The starting design was a nanobody that sat against the protein component of bacterial ribonuclease P, using its CDR2 and CDR3 loops to cover a patch of strands, the end of a helix and the loop that follows it.

Target sequence: MSQRNTFPKKLRLHNTRAIREVFEHGVYQSLGPIGVKYKMAEAKSSRFSISVKKKVGNAPCRNQIKRFIREAVRQERMYLNHAFDICFFVTNPPKYKLESAKVRHQVRRLFNDLNLEPIK

Starting nanobody: QVQLVESGGGLVQAGGSLRLSCAASGYISSIAAMGWFRQAPGKEREGVAAMHWSLPIALYADSVKGRFTISRDKGKNTVYLQMDSLKPEDTATYYCAARRFGSPGGTYGQWGQGTQVTVSS

Folding the sequences together gives this model.
Amino acid sequence: MSQRNTFPKKLRLHNTRAIREVFEHGVYQSLGPIGVKYKMAEAKSSRFSISVKKKVGNAPCRNQIKRFIREAVRQERMYLNHAFDICFFVTNPPKYKLESAKVRHQVRRLFNDLNLEPIK
Amino acid sequence: QVQLVESGGGLVQAGGSLRLSCAASGYISSIAAMGWFRQAPGKEREGVAAMHWSLPIALYADSVKGRFTISRDKGKNTVYLQMDSLKPEDTATYYCAARRFGSPGGTYGQWGQGTQVTVSS
Repeated sequence: MSQRNTFPKKLRLHNTRAIREVFEHGVYQSLGPIGVKYKMAEAKSSRFSISVKKKVGNAPCRNQIKRFIREAVRQERMYLNHAFDICFFVTNPPKYKLESAKVRHQVRRLFNDLNLEPIK
Repeated sequence: QVQLVESGGGLVQAGGSLRLSCAASGYISSIAAMGWFRQAPGKEREGVAAMHWSLPIALYADSVKGRFTISRDKGKNTVYLQMDSLKPEDTATYYCAARRFGSPGGTYGQWGQGTQVTVSS
């Protein structure tokens, strides 16, 4: 996998007002232990934020979860048909060990649910 | 499980209007999108219009763009199809369908029994 598929700054949702809009007016969905809120973006491309609460685990554990989510987004975002602002968050320790492949699968399902396939 | 019940079909003259309704009940929180499909005798079922349940995204078949409008009322768990400028070719049984979160390939797995729309010339 080439380094050009990293998580560039333009994909990051950092604007405090935009994040607040997602949490106040966005749609909630659960991906198991990962919570997600999302809304249509005003920007031309999708943006993502990732938050893992300290009570979830120590720093290595939290960073691993963040890395799994970032990698899943990096690999699956090209399949989104519209621009979204999406906030991923983990607030409680997962009941089972998270694995990169499973997180990617859940993100793919989310993105498929966000798409509206053309009808003929 | 989600149950869907269509209403609002009937006989109308060409150029007229009808508004179809589809009431959803049961496990409503599982609905990702709703759509209208139609089937004329001897023809394959075709998509007419679809929209996300929670997002302001809608799609239309080319044959109905500008004439039909899909909308929904989340408070009533109901999706609507406003059909204006009706033509005899719009004659068909119209079905409401729901796509659940996680459906493979974005497929519509929940269907109503259908309502007949007949457009006379």

Residues are numbered sequentially along each chain, not by an antibody scheme. CDR2 supplied a largely nonpolar surface. Its Ser54 lay against the target's Val27, Leu55 against Tyr38 and Phe84, Pro56 against Met40, and Leu59 against Leu116, while Ile57 nestled among Met40, His82, Phe84 and Leu116. The binder's His52 touched target Leu114 and hydrogen-bonded to its backbone.

CDR3 was more polar. Its Arg99 hydrogen-bonded to the target backbone at Asp113 and Asn115, the backbone of Gly102 bonded to Asp113, and Phe101 rested on Gln29 and Asp113.

Each step made one or more replacements in the parent sequence, meaning the best design up to that point. Every structure and outcome here came from computer prediction, with nothing measured in a lab.

The first step, A58Y in CDR2, was computed to be neutral. The alanine only grazed the target's Leu116, and the much larger tyrosine did no more, although the binder's Ala50 now settled against that leucine. Position 58 seemed to add little through its side chain, and the parent sequence stayed as it was.

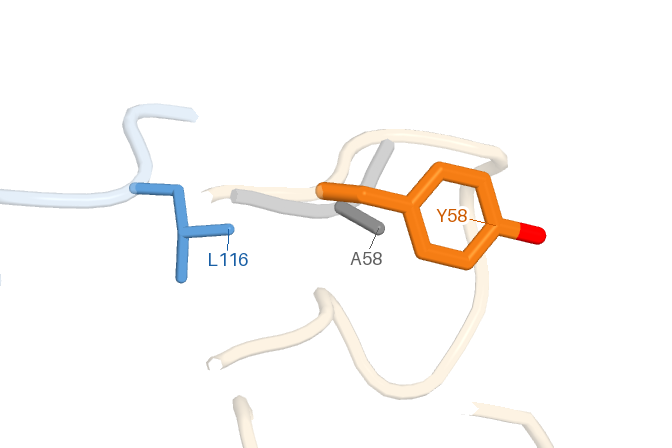
A58Y beside target Leu116, with the old side chain in gray, the new one in orange and the target in blue. Throughout, dashed lines are the polar contacts of just the one model drawn; the description keeps to bonds found in a majority of the models.

I57L was predicted to stabilize the complex greatly. Leucine kept the contacts with target Met40, His82 and Leu116 and gave up Phe84. Nearby, the binder's Leu55 reached target Val27, and its Leu59 reached target Ile119. Leucine is the same size as isoleucine but branches farther from the backbone, which may have let the whole loop seat more comfortably. This design became the parent sequence.

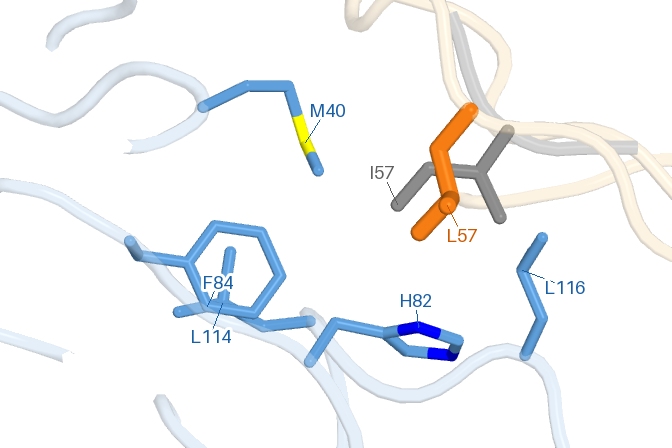
I57L among target Met40, His82, Phe84, Leu114 and Leu116.

The next step combined H52L, A58T and L59I, and was computed to be favorable. Leu52 lay against the target's Leu114 and Leu116, as the histidine had, and also reached Phe84. Thr58 remained at the margin of Leu116, and Ile59 kept its predecessor's partners, Leu116, Glu117 and Ile119. A nonpolar residue at 52 plausibly suited its oily surroundings, though no single replacement can take the credit. All three were carried forward.

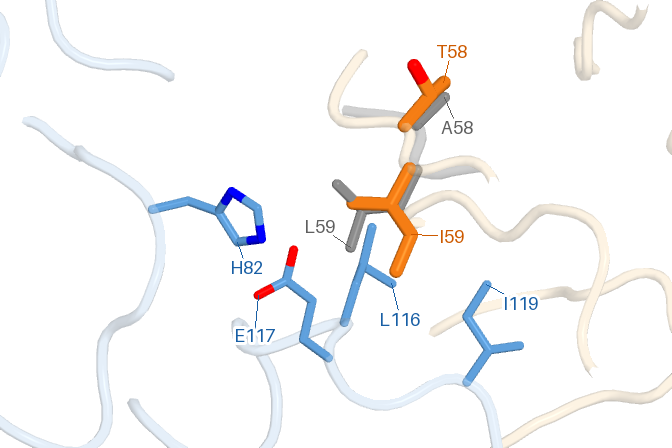
L59I and A58T near target His82, Leu116, Glu117 and Ile119.

Together, I59L, G105S and Y108M were predicted to destabilize the complex. Leu59 added target His82 to the existing contacts. In CDR3, the backbone hydrogen bond from Gly105 to target Lys120 gave way to a bond from serine to Glu117, and Met108 lost the tyrosine's light touch on Leu116 and Lys120. The altered CDR3 contacts may have been the cost, but the effects could not be separated. The set was dropped.

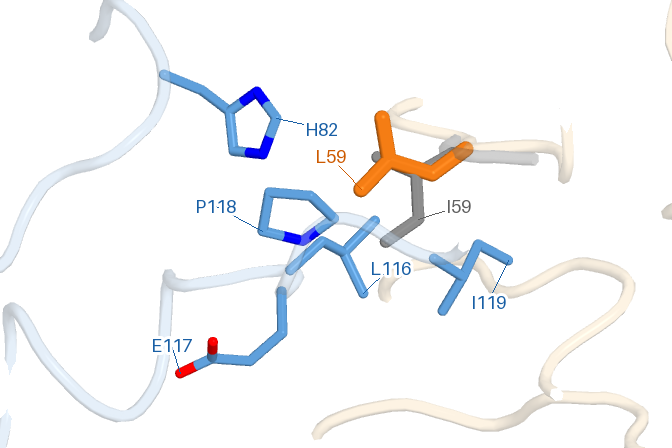
I59L with target His82 and the stretch from Leu116 to Ile119.

F101Y left the predicted stability essentially unchanged. Either ring lay against the target's Asp113, and the added hydroxyl found no hydrogen-bonding partner across the interface. The parent sequence kept its phenylalanine at this step.

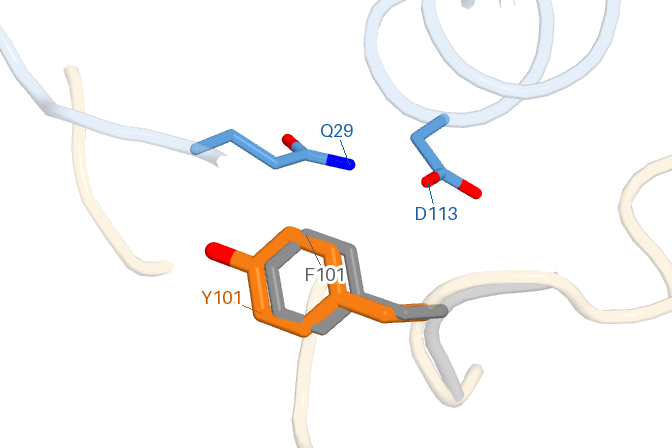
F101Y next to target Gln29 and Asp113.

The combination of L55F, L57V and Y108F was computed to be neither favorable nor unfavorable. Phe55 covered the same target residues as leucine: Val27, Tyr38, Lys39, Met40 and Phe84. The shorter Val57 no longer reached target Leu116, and the binder's Leu52 and Ser54 lost Phe84 and Val27, respectively. Meanwhile, Phe108 leaned on target Lys120 and formed a backbone-to-backbone hydrogen bond with it. Gains and losses may have cancelled, and none of these replacements was kept.

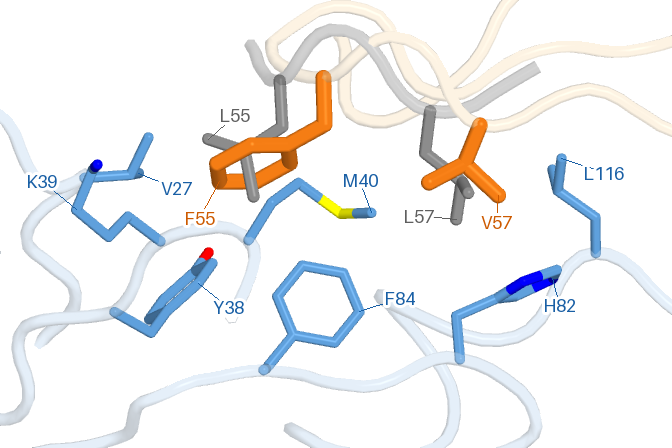
L55F and L57V with target Val27, Tyr38, Lys39, Met40, His82, Phe84 and Leu116.

A step with L52Y, P56G and L57Y was computed to be strongly unfavorable. In the parent sequence, these positions together covered the target's Met40, His82, Phe84, Leu114 and Leu116. The variant could not be placed reliably on the target, so there were no new contacts to interpret. Bulky tyrosines may have crowded the patch while glycine loosened a loop that proline had stiffened. The variant was discarded.

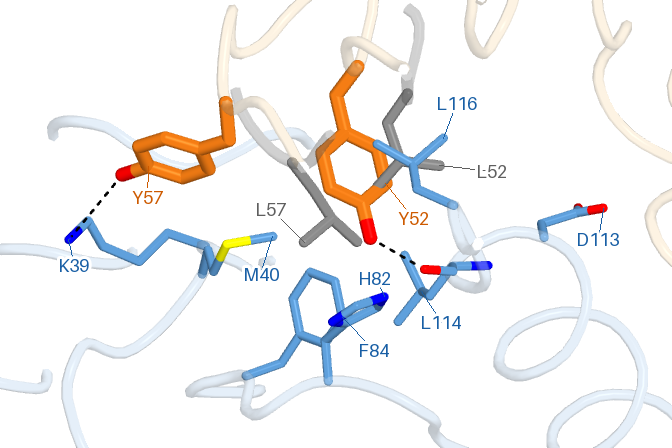
L52Y and L57Y with target residues including Met40, His82, Phe84, Leu114 and Leu116.

A33L, G105S and Y108H, made together, were predicted to destabilize the complex severely. Leu33 in CDR1 pressed on target Leu116, which alanine had only brushed. Ser105 exchanged the glycine's bond to target Lys120 for hydrogen bonds to Asn112 and Asn115 and contact with Glu117, while His108 had no lasting partner.

Elsewhere, the binder's Leu55 lost Met40, Ile59 lost Glu117, and Arg99 lost its bond to the Asp113 backbone. The new contacts apparently did not make up for the established ones, and the parent sequence was retained.

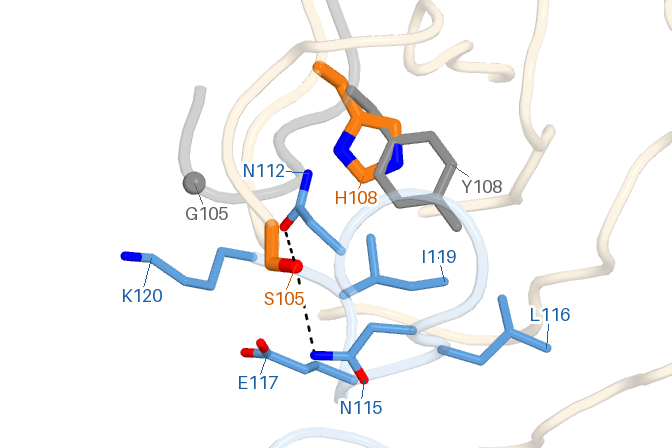
G105S and Y108H near target Asn112, Asn115, Leu116, Glu117, Ile119 and Lys120.

With L57I, I59L and G106R, predicted stability stayed about level. Ile57 regained target Phe84 but lost Leu116, and Leu59 kept the same partners as isoleucine. Where Gly106 had merely skimmed target Lys120, arginine lay along Asn112 and Asn115, hydrogen-bonding to Asn112 and to the backbone of Glu117. Given the earlier advantage of leucine at 57, the arginine may have offset a loss there, but it was not tested alone. The set was not adopted.

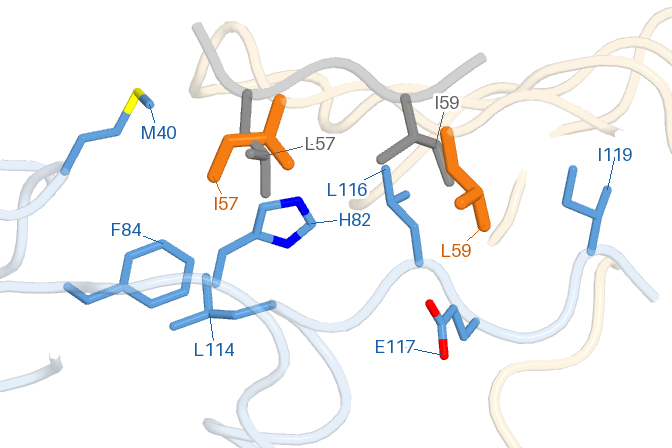
L57I and I59L with target residues including Met40, His82, Phe84, Leu116 and Ile119.

On its own, A33I was computed to be unfavorable. Isoleucine made fuller contact with target Leu116 than alanine had, but the binder's Arg99 switched a hydrogen bond from the backbone of Asp113 to that of Asn112. Its Pro56 also lost Met40, and Ile59 lost Glu117. The resemblance to the Leu33 variant suggests that bulk here nudged the binder out of position. Alanine stayed.

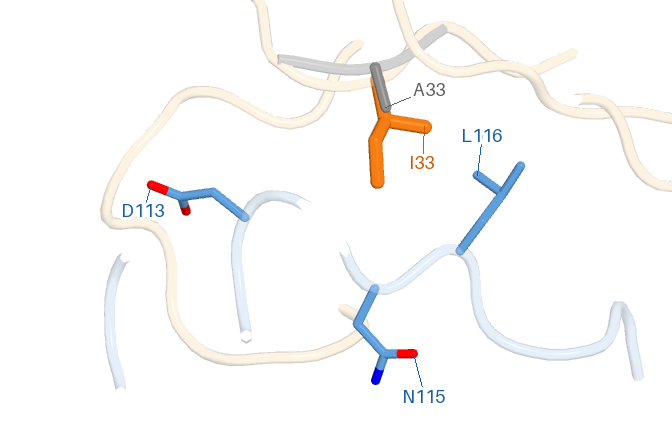
A33I beside target Asp113, Asn115 and Leu116.

T58P was predicted to destabilize the complex sharply. The contacts changed too little to explain this: the threonine's faint touch on target Leu116 vanished, and the binder's Pro56 came away from Met40. Proline restricts the backbone and lacks an amide hydrogen, so it may have distorted the segment carrying Leu57 and Ile59. That would fit a position that had accepted alanine, tyrosine and threonine. The replacement was rejected.

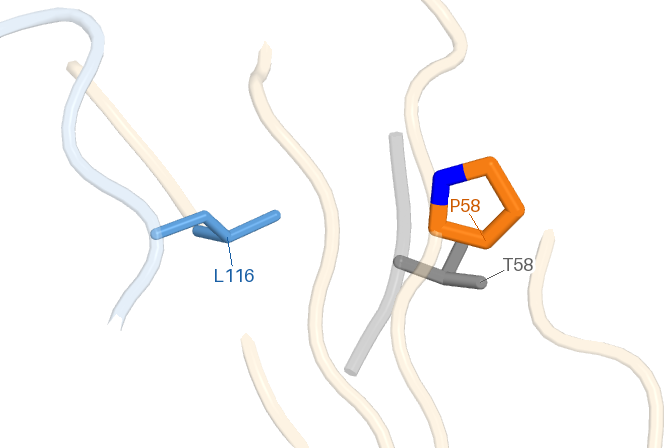
T58P next to target Leu116.

Combining L52R, R100V and T107D was computed to be highly unfavorable. Arg52 hydrogen-bonded to target Tyr38 and the backbones of Asp113 and Leu114, but of the leucine's nonpolar contacts it kept only Leu116. Val100 lost the arginine's glancing contact with target Asp113, and position 107 had no stable partner before or after. The binder's Gly102 gained a backbone bond to target Arg109. Putting a charge into a hydrophobic patch may have cost more than these bonds returned, though the other replacements could have contributed. None was kept.

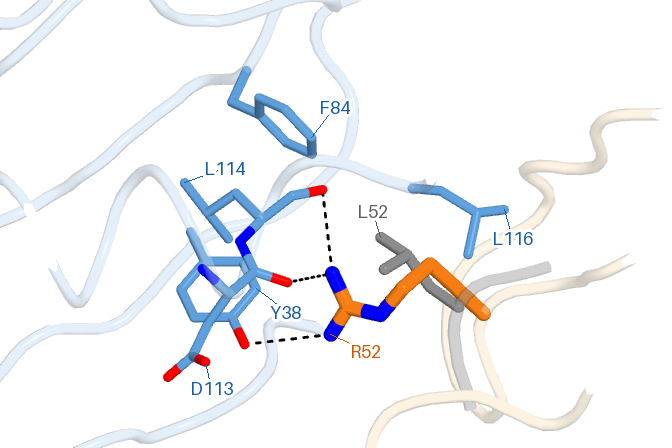
L52R among target Tyr38, Phe84, Asp113, Leu114 and Leu116.

A50I, L52Y and F101R were predicted to destabilize the complex by a wide margin. Before the change, Ala50 had sat at the edge of target Leu116 and Ile119, Leu52 on the hydrophobic patch, and Phe101 on Asp113. Afterward, no dependable arrangement of the complex emerged. Both variants containing Tyr52 ended this way, which hints that the ring fitted poorly, although each carried other replacements. The parent sequence stood.

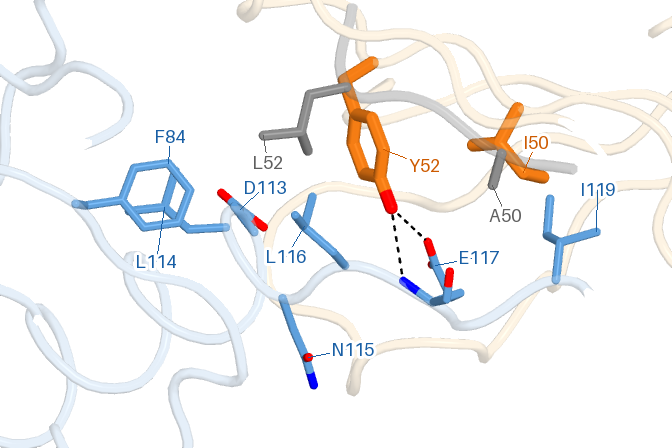
L52Y and A50I with target residues including Phe84, Leu114, Leu116 and Ile119.

The CDR1 replacement A32H was computed to be unfavorable. Alanine had hardly met the target's Asp113, whereas histidine lay against it and hydrogen-bonded to its backbone. These added contacts do not explain the result. One possibility is that shielding polar groups from water cost more than the bond repaid. Ala32 was retained.

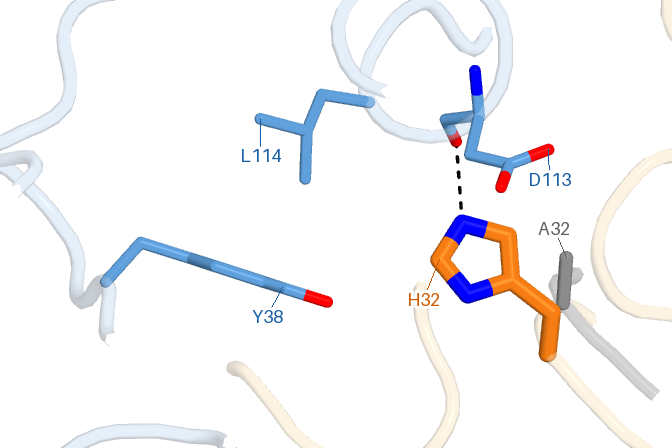
A32H near target Tyr38, Asp113 and Leu114.

I59T was predicted to destabilize the complex. The smaller, more polar threonine held on to target Leu116 and Ile119 but lost Glu117. The binder's Gly47 gained a backbone hydrogen bond with target Lys120, yet its Leu55 lost Lys39 and Met40, and Pro56 also lost Met40. A larger aliphatic side chain at 59 seemed to help keep the rest of CDR2 seated, and isoleucine remained.

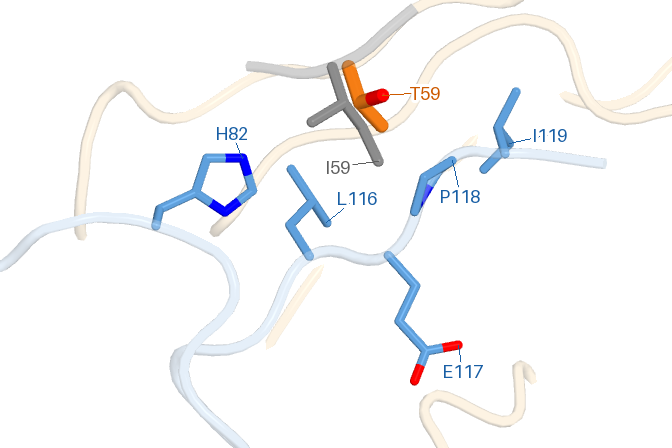
I59T with target His82, Leu116, Glu117, Pro118 and Ile119.

A step bringing together S54N, R100P and F101Y was predicted to stabilize the complex. Asn54 lay on target Val27 as serine had, and Pro100, like arginine, only skirted Asp113. Tyr101 touched target Gln29 as well as Asp113. Since F101Y alone had been neutral, the gain probably needed at least one of its companions. Proline may, for instance, have steadied CDR3 between Arg99 and the aromatic ring. All three entered the parent sequence.

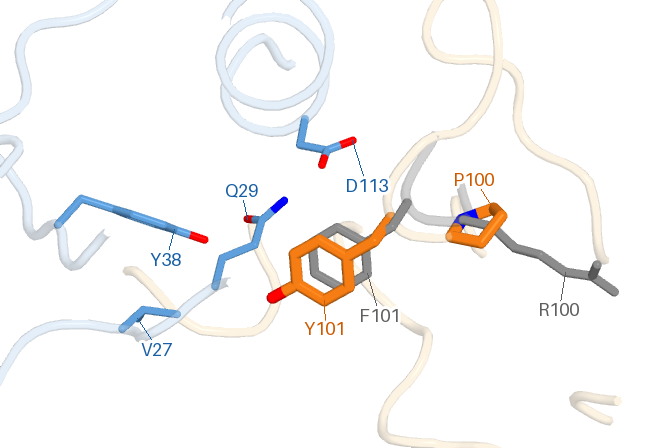
F101Y and R100P with target Val27, Gln29, Tyr38 and Asp113.

L57F was computed to be unfavorable. Phenylalanine touched the same target residues as leucine, Met40, His82 and Leu116, so the contacts alone offer no explanation. A broad, rigid ring may have matched the shape of this site less well. Leucine was kept.

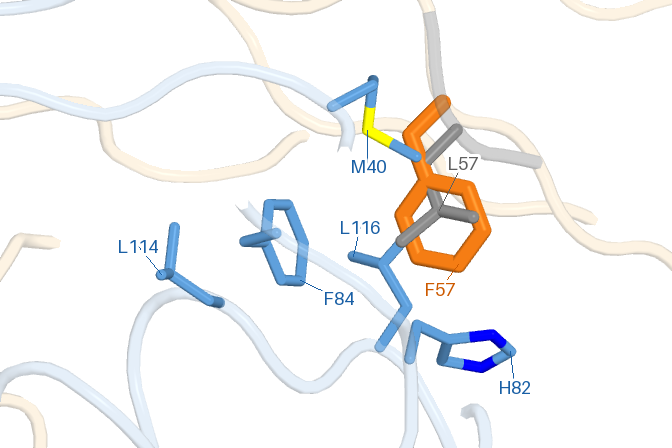
L57F among target Met40, His82, Phe84, Leu114 and Leu116.

The best design overall carried H52L, S54N, I57L, A58T, L59I, R100P and F101Y. Its interface was modelled with confidence, and its complex was predicted to be far more stable than that of the starting nanobody.

Final nanobody: QVQLVESGGGLVQAGGSLRLSCAASGYISSIAAMGWFRQAPGKEREGVAAMLWNLPLTIYADSVKGRFTISRDKGKNTVYLQMDSLKPEDTATYYCAARPYGSPGGTYGQWGQGTQVTVSS

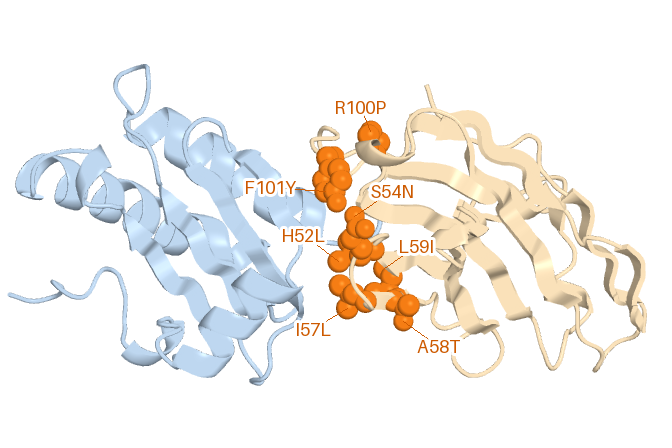
The whole final complex, with the target in pale blue, the binder in pale orange and the side chains that differ from the start as orange spheres.

Against this target, the predictions favored a CDR2 with medium-sized aliphatic side chains spread over the target's Met40, Phe84, Leu114 and Leu116. The clearest preference was for leucine at binder position 57, which beat both isoleucine and phenylalanine in single replacements. Leucine also appeared to suit 52, though that evidence came from combined steps. Leu55 and Pro56 covered the target's strands, with phenylalanine tolerated at 55 in one combination, and position 59 accommodated isoleucine or leucine but fared worse with threonine.

In CDR3, the favored design kept the hydrogen bonds from Arg99 to the target backbone at Asp113 and Asn115, the bond from Gly102 to Asp113, and an aromatic ring at 101. Tyrosine there was part of a predicted gain only alongside Asn54 and Pro100.

The predictions argued against enlarging the binder's Ala32 or Ala33, placing proline at 58 or putting an aromatic ring at 57, and, less directly, against arginine or tyrosine at 52. Extra hydrogen bonds often brought no computed benefit, so the better prospect was a binder that preserved the nonpolar fit of CDR2 and the existing polar contacts of CDR3.